The target was a probable xsa-invasion chaperone protein from Pseudomonadota.

Target sequence: MSETEQKFDMEELNRLNRSIFAAIQKGATIKDLHGVTDAAMEGMYAYAYRFYQQGKLKEAESFFRFLFMYNFRCAEYPMGLAAVYQLKGEYQKAIEYYAIASSLAKDDLRPIFHSAQCYLCLGKRSLARQNFEVVLKCAGEQVLKDAAKACLNVMDKDLRHAETASLEQGD

Starting minibinder: MGTWIDFLKEFISFLDGEDAEKMQKLADELAKSTDKEEQREIINEIMKLAKTSDPNNPITKMIMLFLKILLIIVNS

Structure prediction before any mutation:
Amino acid sequence: MSETEQKFDMEELNRLNRSIFAAIQKGATIKDLHGVTDAAMEGMYAYAYRFYQQGKLKEAESFFRFLFMYNFRCAEYPMGLAAVYQLKGEYQKAIEYYAIASSLAKDDLRPIFHSAQCYLCLGKRSLARQNFEVVLKCAGEQVLKDAAKACLNVMDKDLRHAETASLEQGD
Amino acid sequence: MGTWIDFLKEFISFLDGEDAEKMQKLADELAKSTDKEEQREIINEIMKLAKTSDPNNPITKMIMLFLKILLIIVNS
């Protein structure tokens, strides 16, 4: 390769780097600049999901965090990251990432359902009920509606047990 | 550049062995370096070590991606 061709290659790389910084500043995803195919991103997502299923939560978190940074408009990436945080017991953080996933895919009520579960773990029963009721009203899938109804029924039974226990303690 | 080096070190941390330890030391040197020619040499050395790994290992694939991005940044 001639010295002239080497200089052109270096100048193209310099332009690409400036383009990367400018695009990041403008909110473009890094994927658009590096030419990573959707197939490669789906492969990385499959690895992340496999790590999640295996309970390798540090690896899953790292993969989902990278995927989300690389393409912040794909709802499945913050959804996966939120699921990792939920399994780690980091419920407030999980809720924040479920909110991002919900904003990216507004017809998908799964993030709202999982946020309700996280609110229960935080002891925020009113917010949990509100979110389960939204799922029951608005979800398109009967399986998700049935799950929300089941959770509401459990909350009602827990409320009755808490009232009974409170009356006994107050004796 | 710092964000990409942080990702590089994070993914190297999932590997074991002498090569992984050497890659971590090189990544630390890269983070401290301000000379672009030195940075290129360090990145290429990490790439050599990573290429001796199983090419189907998803951790190695990510390490190679981060090294390519870092090389683009340094060559800018």

All structures and changes in binding were predicted, and none was measured.

The first mutant carried K61->W in binder helix 4, where the lysine had hydrogen-bonded to target Y47. In the prediction, it likely left complex formation unaffected, so the starting design remained the running best. The binder shifted and W61 lay against target A40 and M44, perhaps trading a polar contact for nonpolar packing of similar worth.

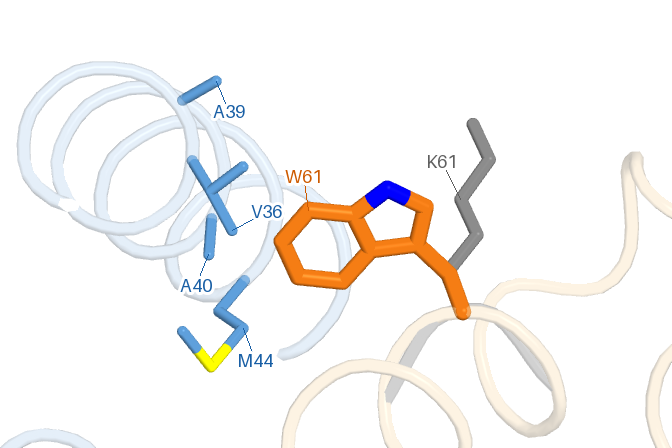
K61->W near target A40 and M44, with the old binder overlaid on the new pose (old side chain gray, new one orange, target residues blue). Only one of the repeated predictions is pictured each time, with dashes for its possible hydrogen bonds; the description keeps to bonds found in a majority of the models.

F7->R, in helix 1, replaced a ring that had rested on target F66 and M69. Predicted target engagement fell far below that of the running best. No reliable pose emerged, plausibly because a charged side chain was ill suited to this hydrophobic patch.

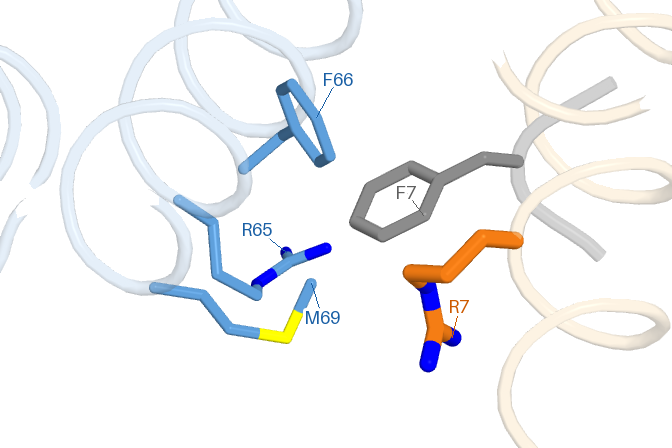
F7->R beside target R65, F66 and M69.

N75->F altered a residue near the end of helix 4 that had no lasting contact with the target. The binder was expected to bind about as before, and the substitution was not kept. The phenylalanine found no steady partner either.

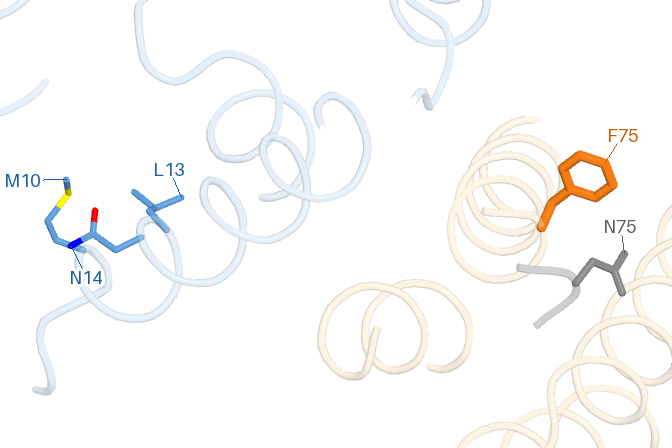
N75->F with target M10, L13 and N14.

I69->L exchanged isomers at another helix 4 position lacking a steady contact. Its influence on modelled binding was neutral, leaving the running best unchanged. The pose moved, but L69 only grazed target L33, probably too lightly to matter.

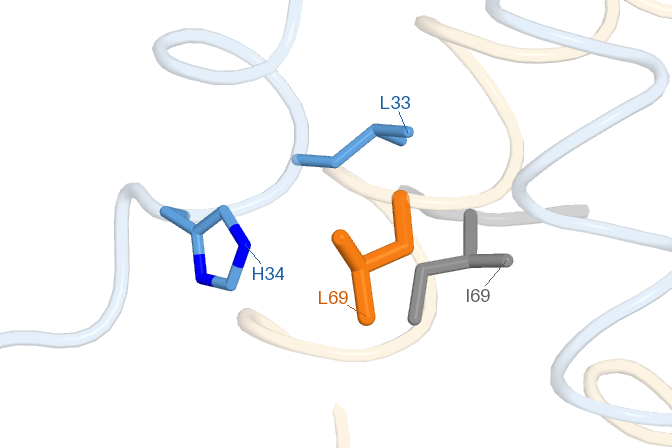
I69->L near target L33 and H34.

N75->Y put a phenol in place of the unengaged asparagine. Computed complex formation was essentially unaffected, and the asparagine stayed. Like phenylalanine, tyrosine made no persistent contact, suggesting that this position lay outside the working interface.

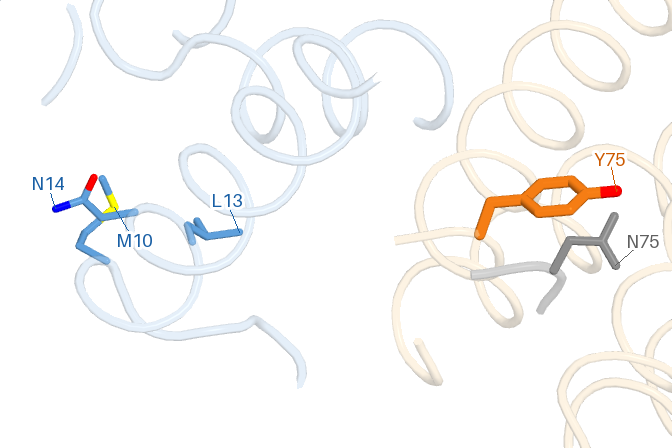
N75->Y with target M10, L13 and N14.

W4->F reduced the size of a helix 1 aromatic that had touched target I30, F66 and M69. Predicted engagement improved, and this mutant became the running best. The binder settled differently, with F4 against target F66 alone. The reduced contact did not explain the gain, though the smaller ring may have let the helix seat more comfortably.

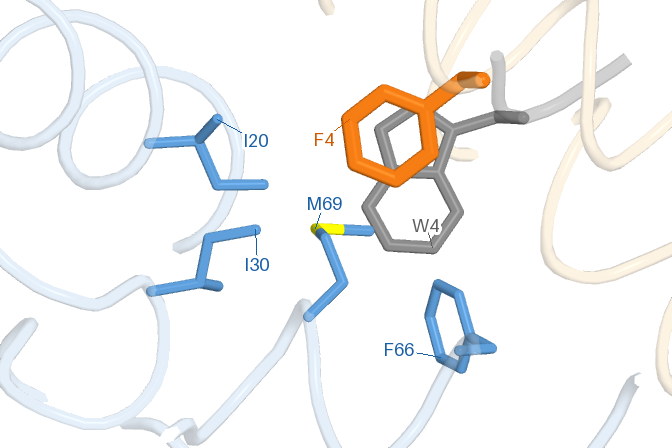
W4->F among target I20, I30, F66 and M69.

On this background, F14->D removed a helix 1 ring that had lain across target K58, E59 and S62. The binder was predicted to bind far less avidly, and it could not be placed with confidence. Aspartate presumably gave up the ring's broad packing surface while bringing a negative charge near target E59.

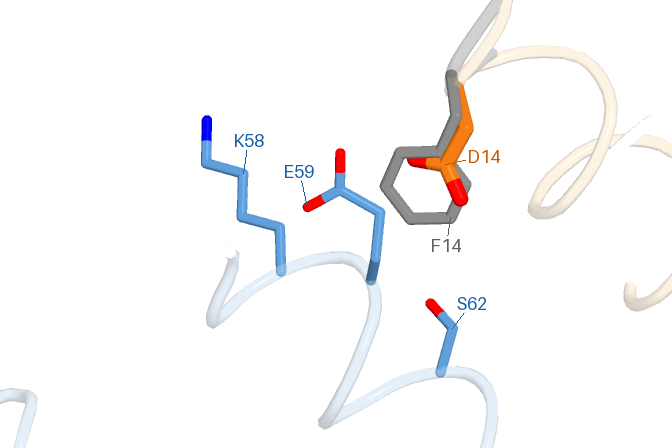
F14->D overlaid on the earlier pose, with target K58, E59 and S62.

I72->K changed a helix 4 residue that had touched target L16 and N17 in the starting design but had no steady partner in the running best. It favored modelled binding and was carried forward with W4->F. K72 made no steady contact in this model, although binder F4 now reached target M69. Lysine may have suited an exposed site near the acidic target D32, but the contacts did not establish a cause.

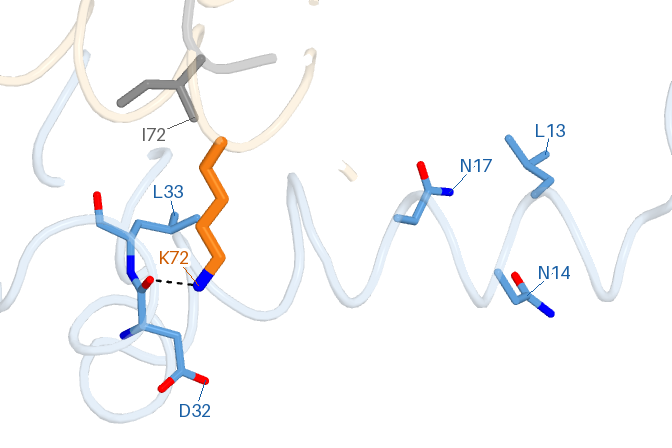
I72->K with target L13, N17, D32 and L33.

S13->G removed a helix 1 side chain that had not consistently touched the target. By prediction, it likely made no difference to complex formation, and the serine was retained. Glycine also stayed clear of the target, as befitted a position with little part in recognition.

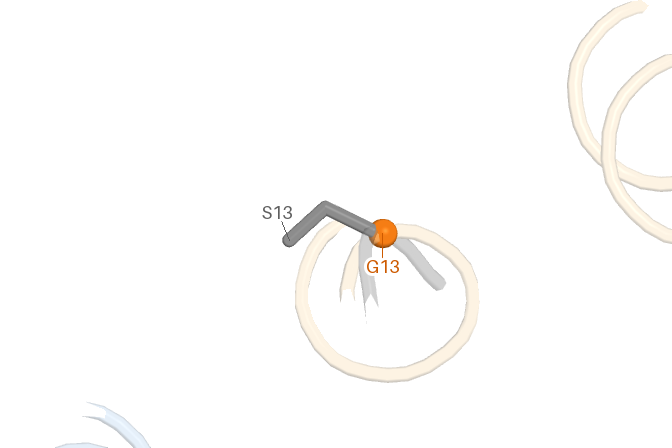
S13->G, with no target residue near enough to be drawn.

F11->Y added a hydroxyl to a helix 1 ring seated against target S62 and F63. Computed engagement was sharply reduced relative to the running best. Y11 kept both contacts and hydrogen-bonded to the backbone of those residues, while binder E10 lost its packing against target S62. The new bonds probably failed to repay the cost of stripping water from the hydroxyl and fitting it into a snug site.

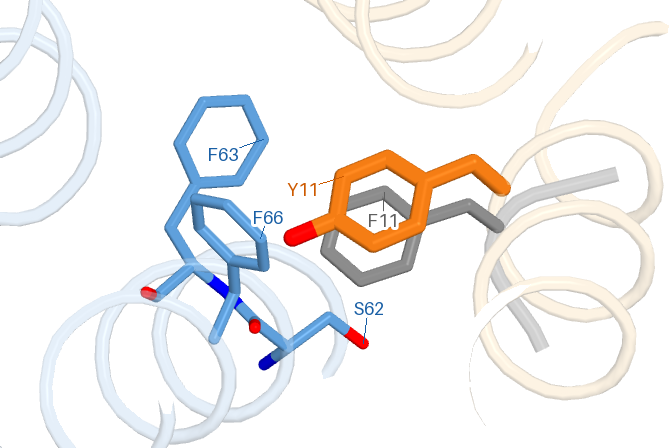
F11->Y beside target S62, F63 and F66.

P58->R replaced a helix 4 proline that had nestled against target Y47 and F51. The binder was expected to hold the target much less tightly. Arginine still touched both rings but also met target R50, bringing like charges together. In the shifted pose, binder F11 and I59 gained contacts, whereas K61 lost its hydrogen bond to target Y47, and M62 and L65 parted from target F66. Repulsion and added bulk may have displaced the helix.

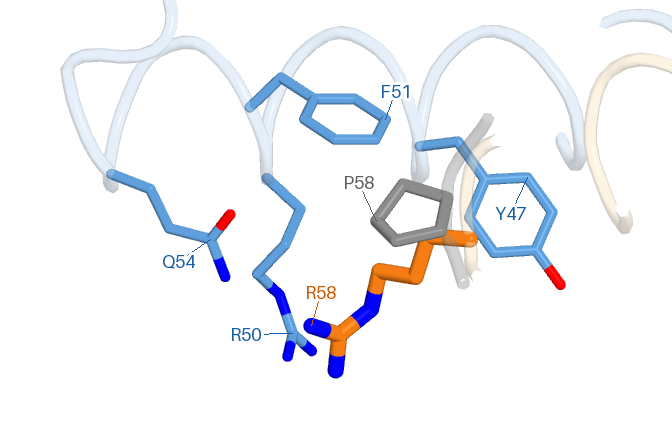
P58->R near target Y47, R50 and F51, with the old binder overlaid on the new pose.

F66->A cut back a ring in binder helix 4 that had met the target's own F66. The influence on predicted binding was neutral, and the running best stood. Alanine preserved that contact, while binder F11, I59 and L65 gained contacts with target F66, F63 and V36, respectively. Closer packing by these residues may have compensated for the missing ring.

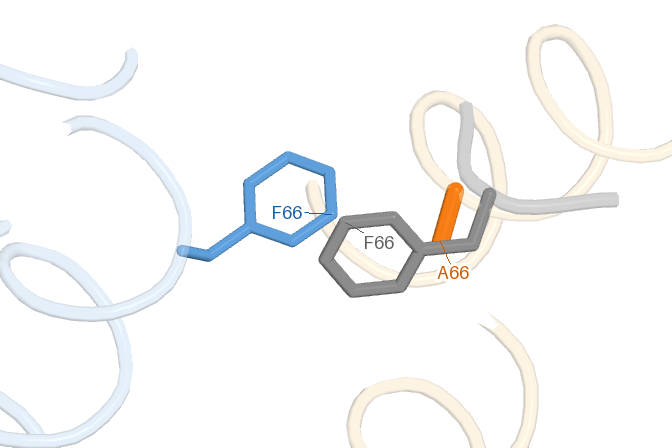
Binder F66->A opposite target F66.

F11->I placed a branched aliphatic side chain where the ring had contacted target S62 and F63. The prediction strongly disfavored complex formation and offered no dependable pose. Hydrophobicity alone appeared insufficient here, since isoleucine lacked the reach and flat face of phenylalanine.

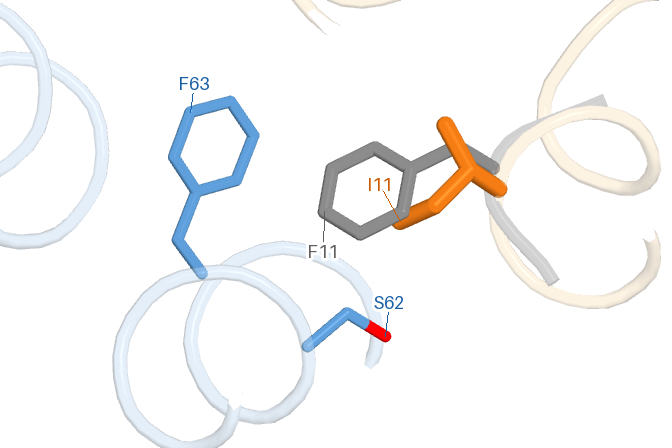
F11->I overlaid on the earlier pose, with target S62 and F63.

M62->W enlarged a helix 4 residue lodged among target M44, F63 and F66. Modelled engagement dropped steeply, and the binder's placement became uncertain. A rigid indole was probably too large for a space to which flexible methionine could conform.

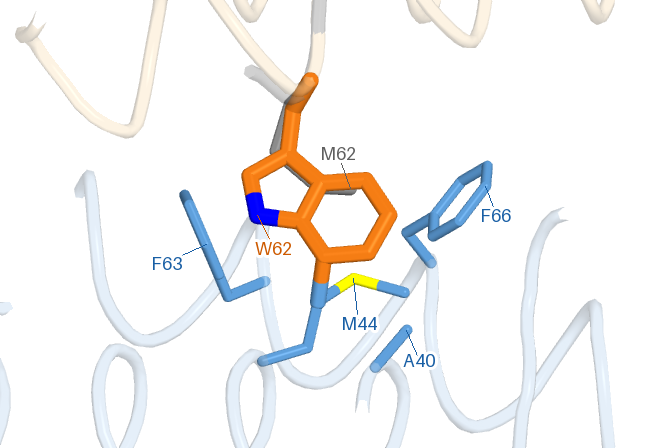
M62->W among target A40, M44, F63 and F66.

M62->R introduced a charge at the same contact with target M44, F63 and F66. The binder was predicted to bind far more weakly than the running best, again without a well-defined pose. Although flexible, arginine would presumably have paid heavily to bury its charge among nonpolar side chains.

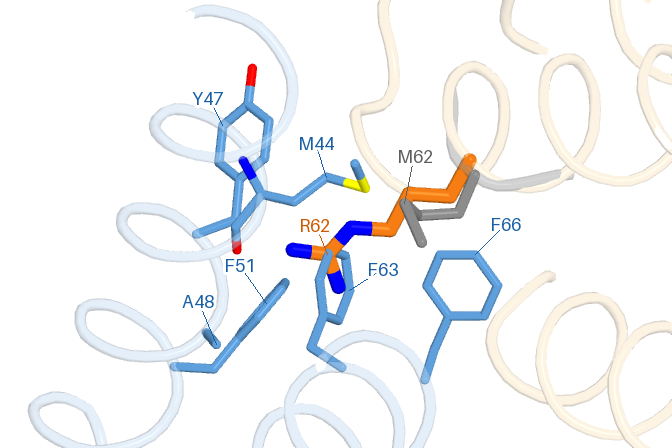
M62->R overlaid on the earlier pose, with target M44, Y47, F63 and F66.

F7->I substituted an aliphatic group for the helix 1 ring that, in the running best, spanned target R65, F66 and M69. It greatly disfavored computed binding. I7 retained only target M69, and the pose shifted: binder I59 gained target F63, but F4 and E10 lost their packing against target F66 and S62, respectively. Together with F7->R, this suggested a need for the ring's shape as well as its nonpolar character.

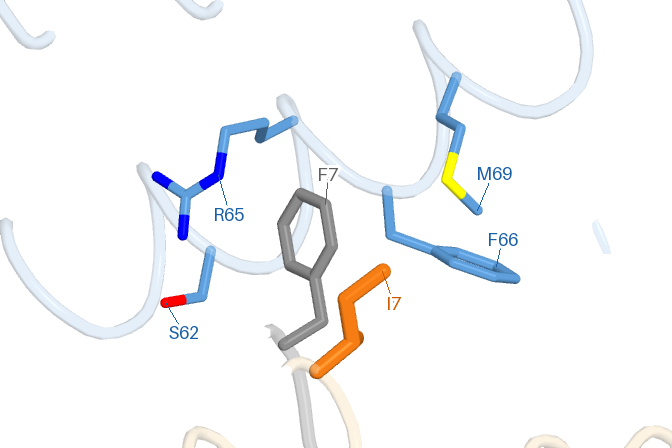
F7->I beside target S62, R65, F66 and M69.

F11->M put a flexible thioether in place of the ring adjoining target S62 and F63. Complex formation was predicted to be much less favorable, and no trustworthy pose resulted. With tyrosine and isoleucine also faring poorly, the site seemed to select a flat, wholly nonpolar ring.

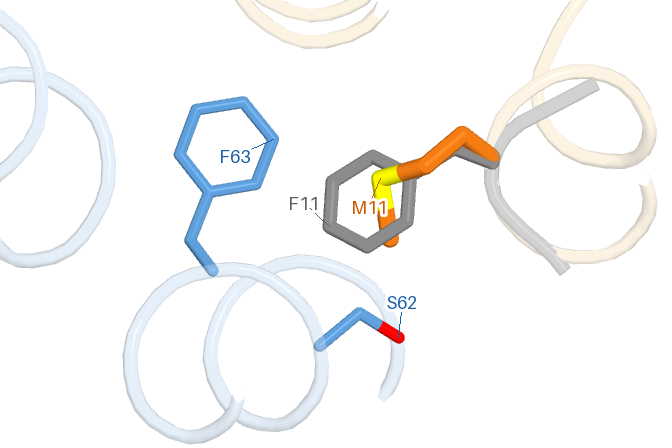
F11->M beside target S62 and F63.

F66->I exchanged the helix 4 ring facing target F66 for a smaller, branched hydrophobe. Predicted engagement improved, making this mutant the running best. I66 maintained the contact, while binder F11 gained packing against target F66 and binder L65 lost it. Isoleucine may have made room for F11, as alanine seemed to, while supplying more nonpolar surface of its own.

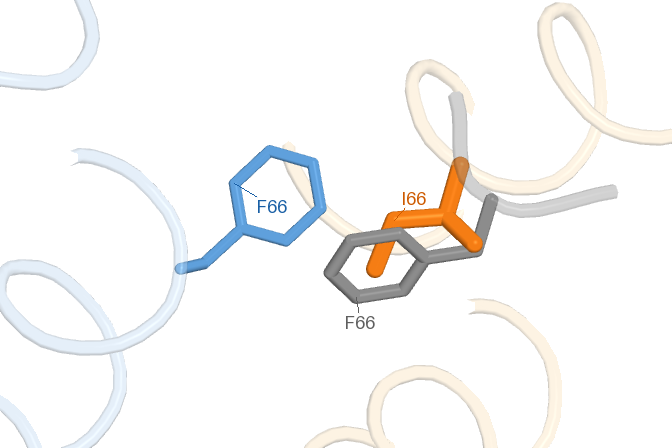
Binder F66->I opposite target F66.

The best design overall thus carried W4->F/F66->I/I72->K. It was predicted to bind far better than the starting design, through a confidently modelled interface.

Final sequence: MGTFIDFLKEFISFLDGEDAEKMQKLADELAKSTDKEEQREIINEIMKLAKTSDPNNPITKMIMLILKILLKIVNS

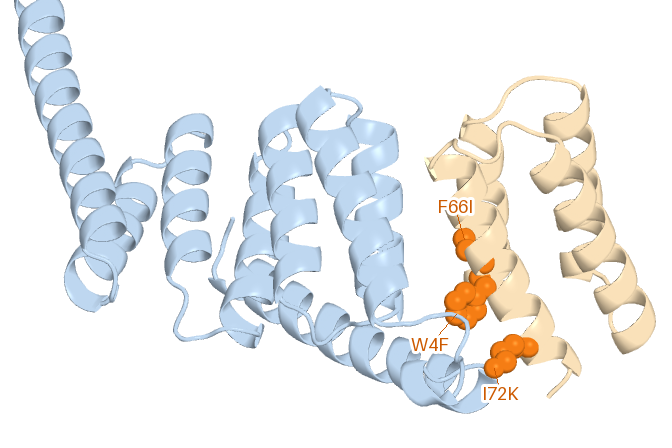
The final complex, with the target pale blue, the binder pale orange and the side chains changed by W4->F/F66->I/I72->K as orange spheres.

The predictions favored a binder that covered the hydrophobic surface around target F63, F66 and M69 with two helices. Helix 1 supplied a row of phenylalanines: F4 against target F66, M69 and Y70; F7 against target R65, F66 and M69; F11 against target S62, F63 and F66; and F14 against target K58, E59 and S62. Phenylalanine was preferred to tryptophan at position 4 and to every replacement tried at 7, 11 and 14. Alongside these rings, binder E10 formed a salt bridge with target R65 and a hydrogen bond with target S62, although its contribution was never tested.

On helix 4, the predictions favored moderate bulk: compact P58 against target Y47 and F51, pliable, nonpolar M62 among target M44, F63 and F66, and isoleucine at binder position 66. Lysine was preferred to isoleucine at position 72, where it touched target L33 in the final model, while the substitutions tried at binder positions 13, 61, 69 and 75 made little difference. The changes to avoid, by these predictions, were charges at the nonpolar contacts, like charges near target R50 or E59, oversized side chains at binder position 62, a hydroxyl on binder F11, and loss of the binder's rings at 7, 11 or 14.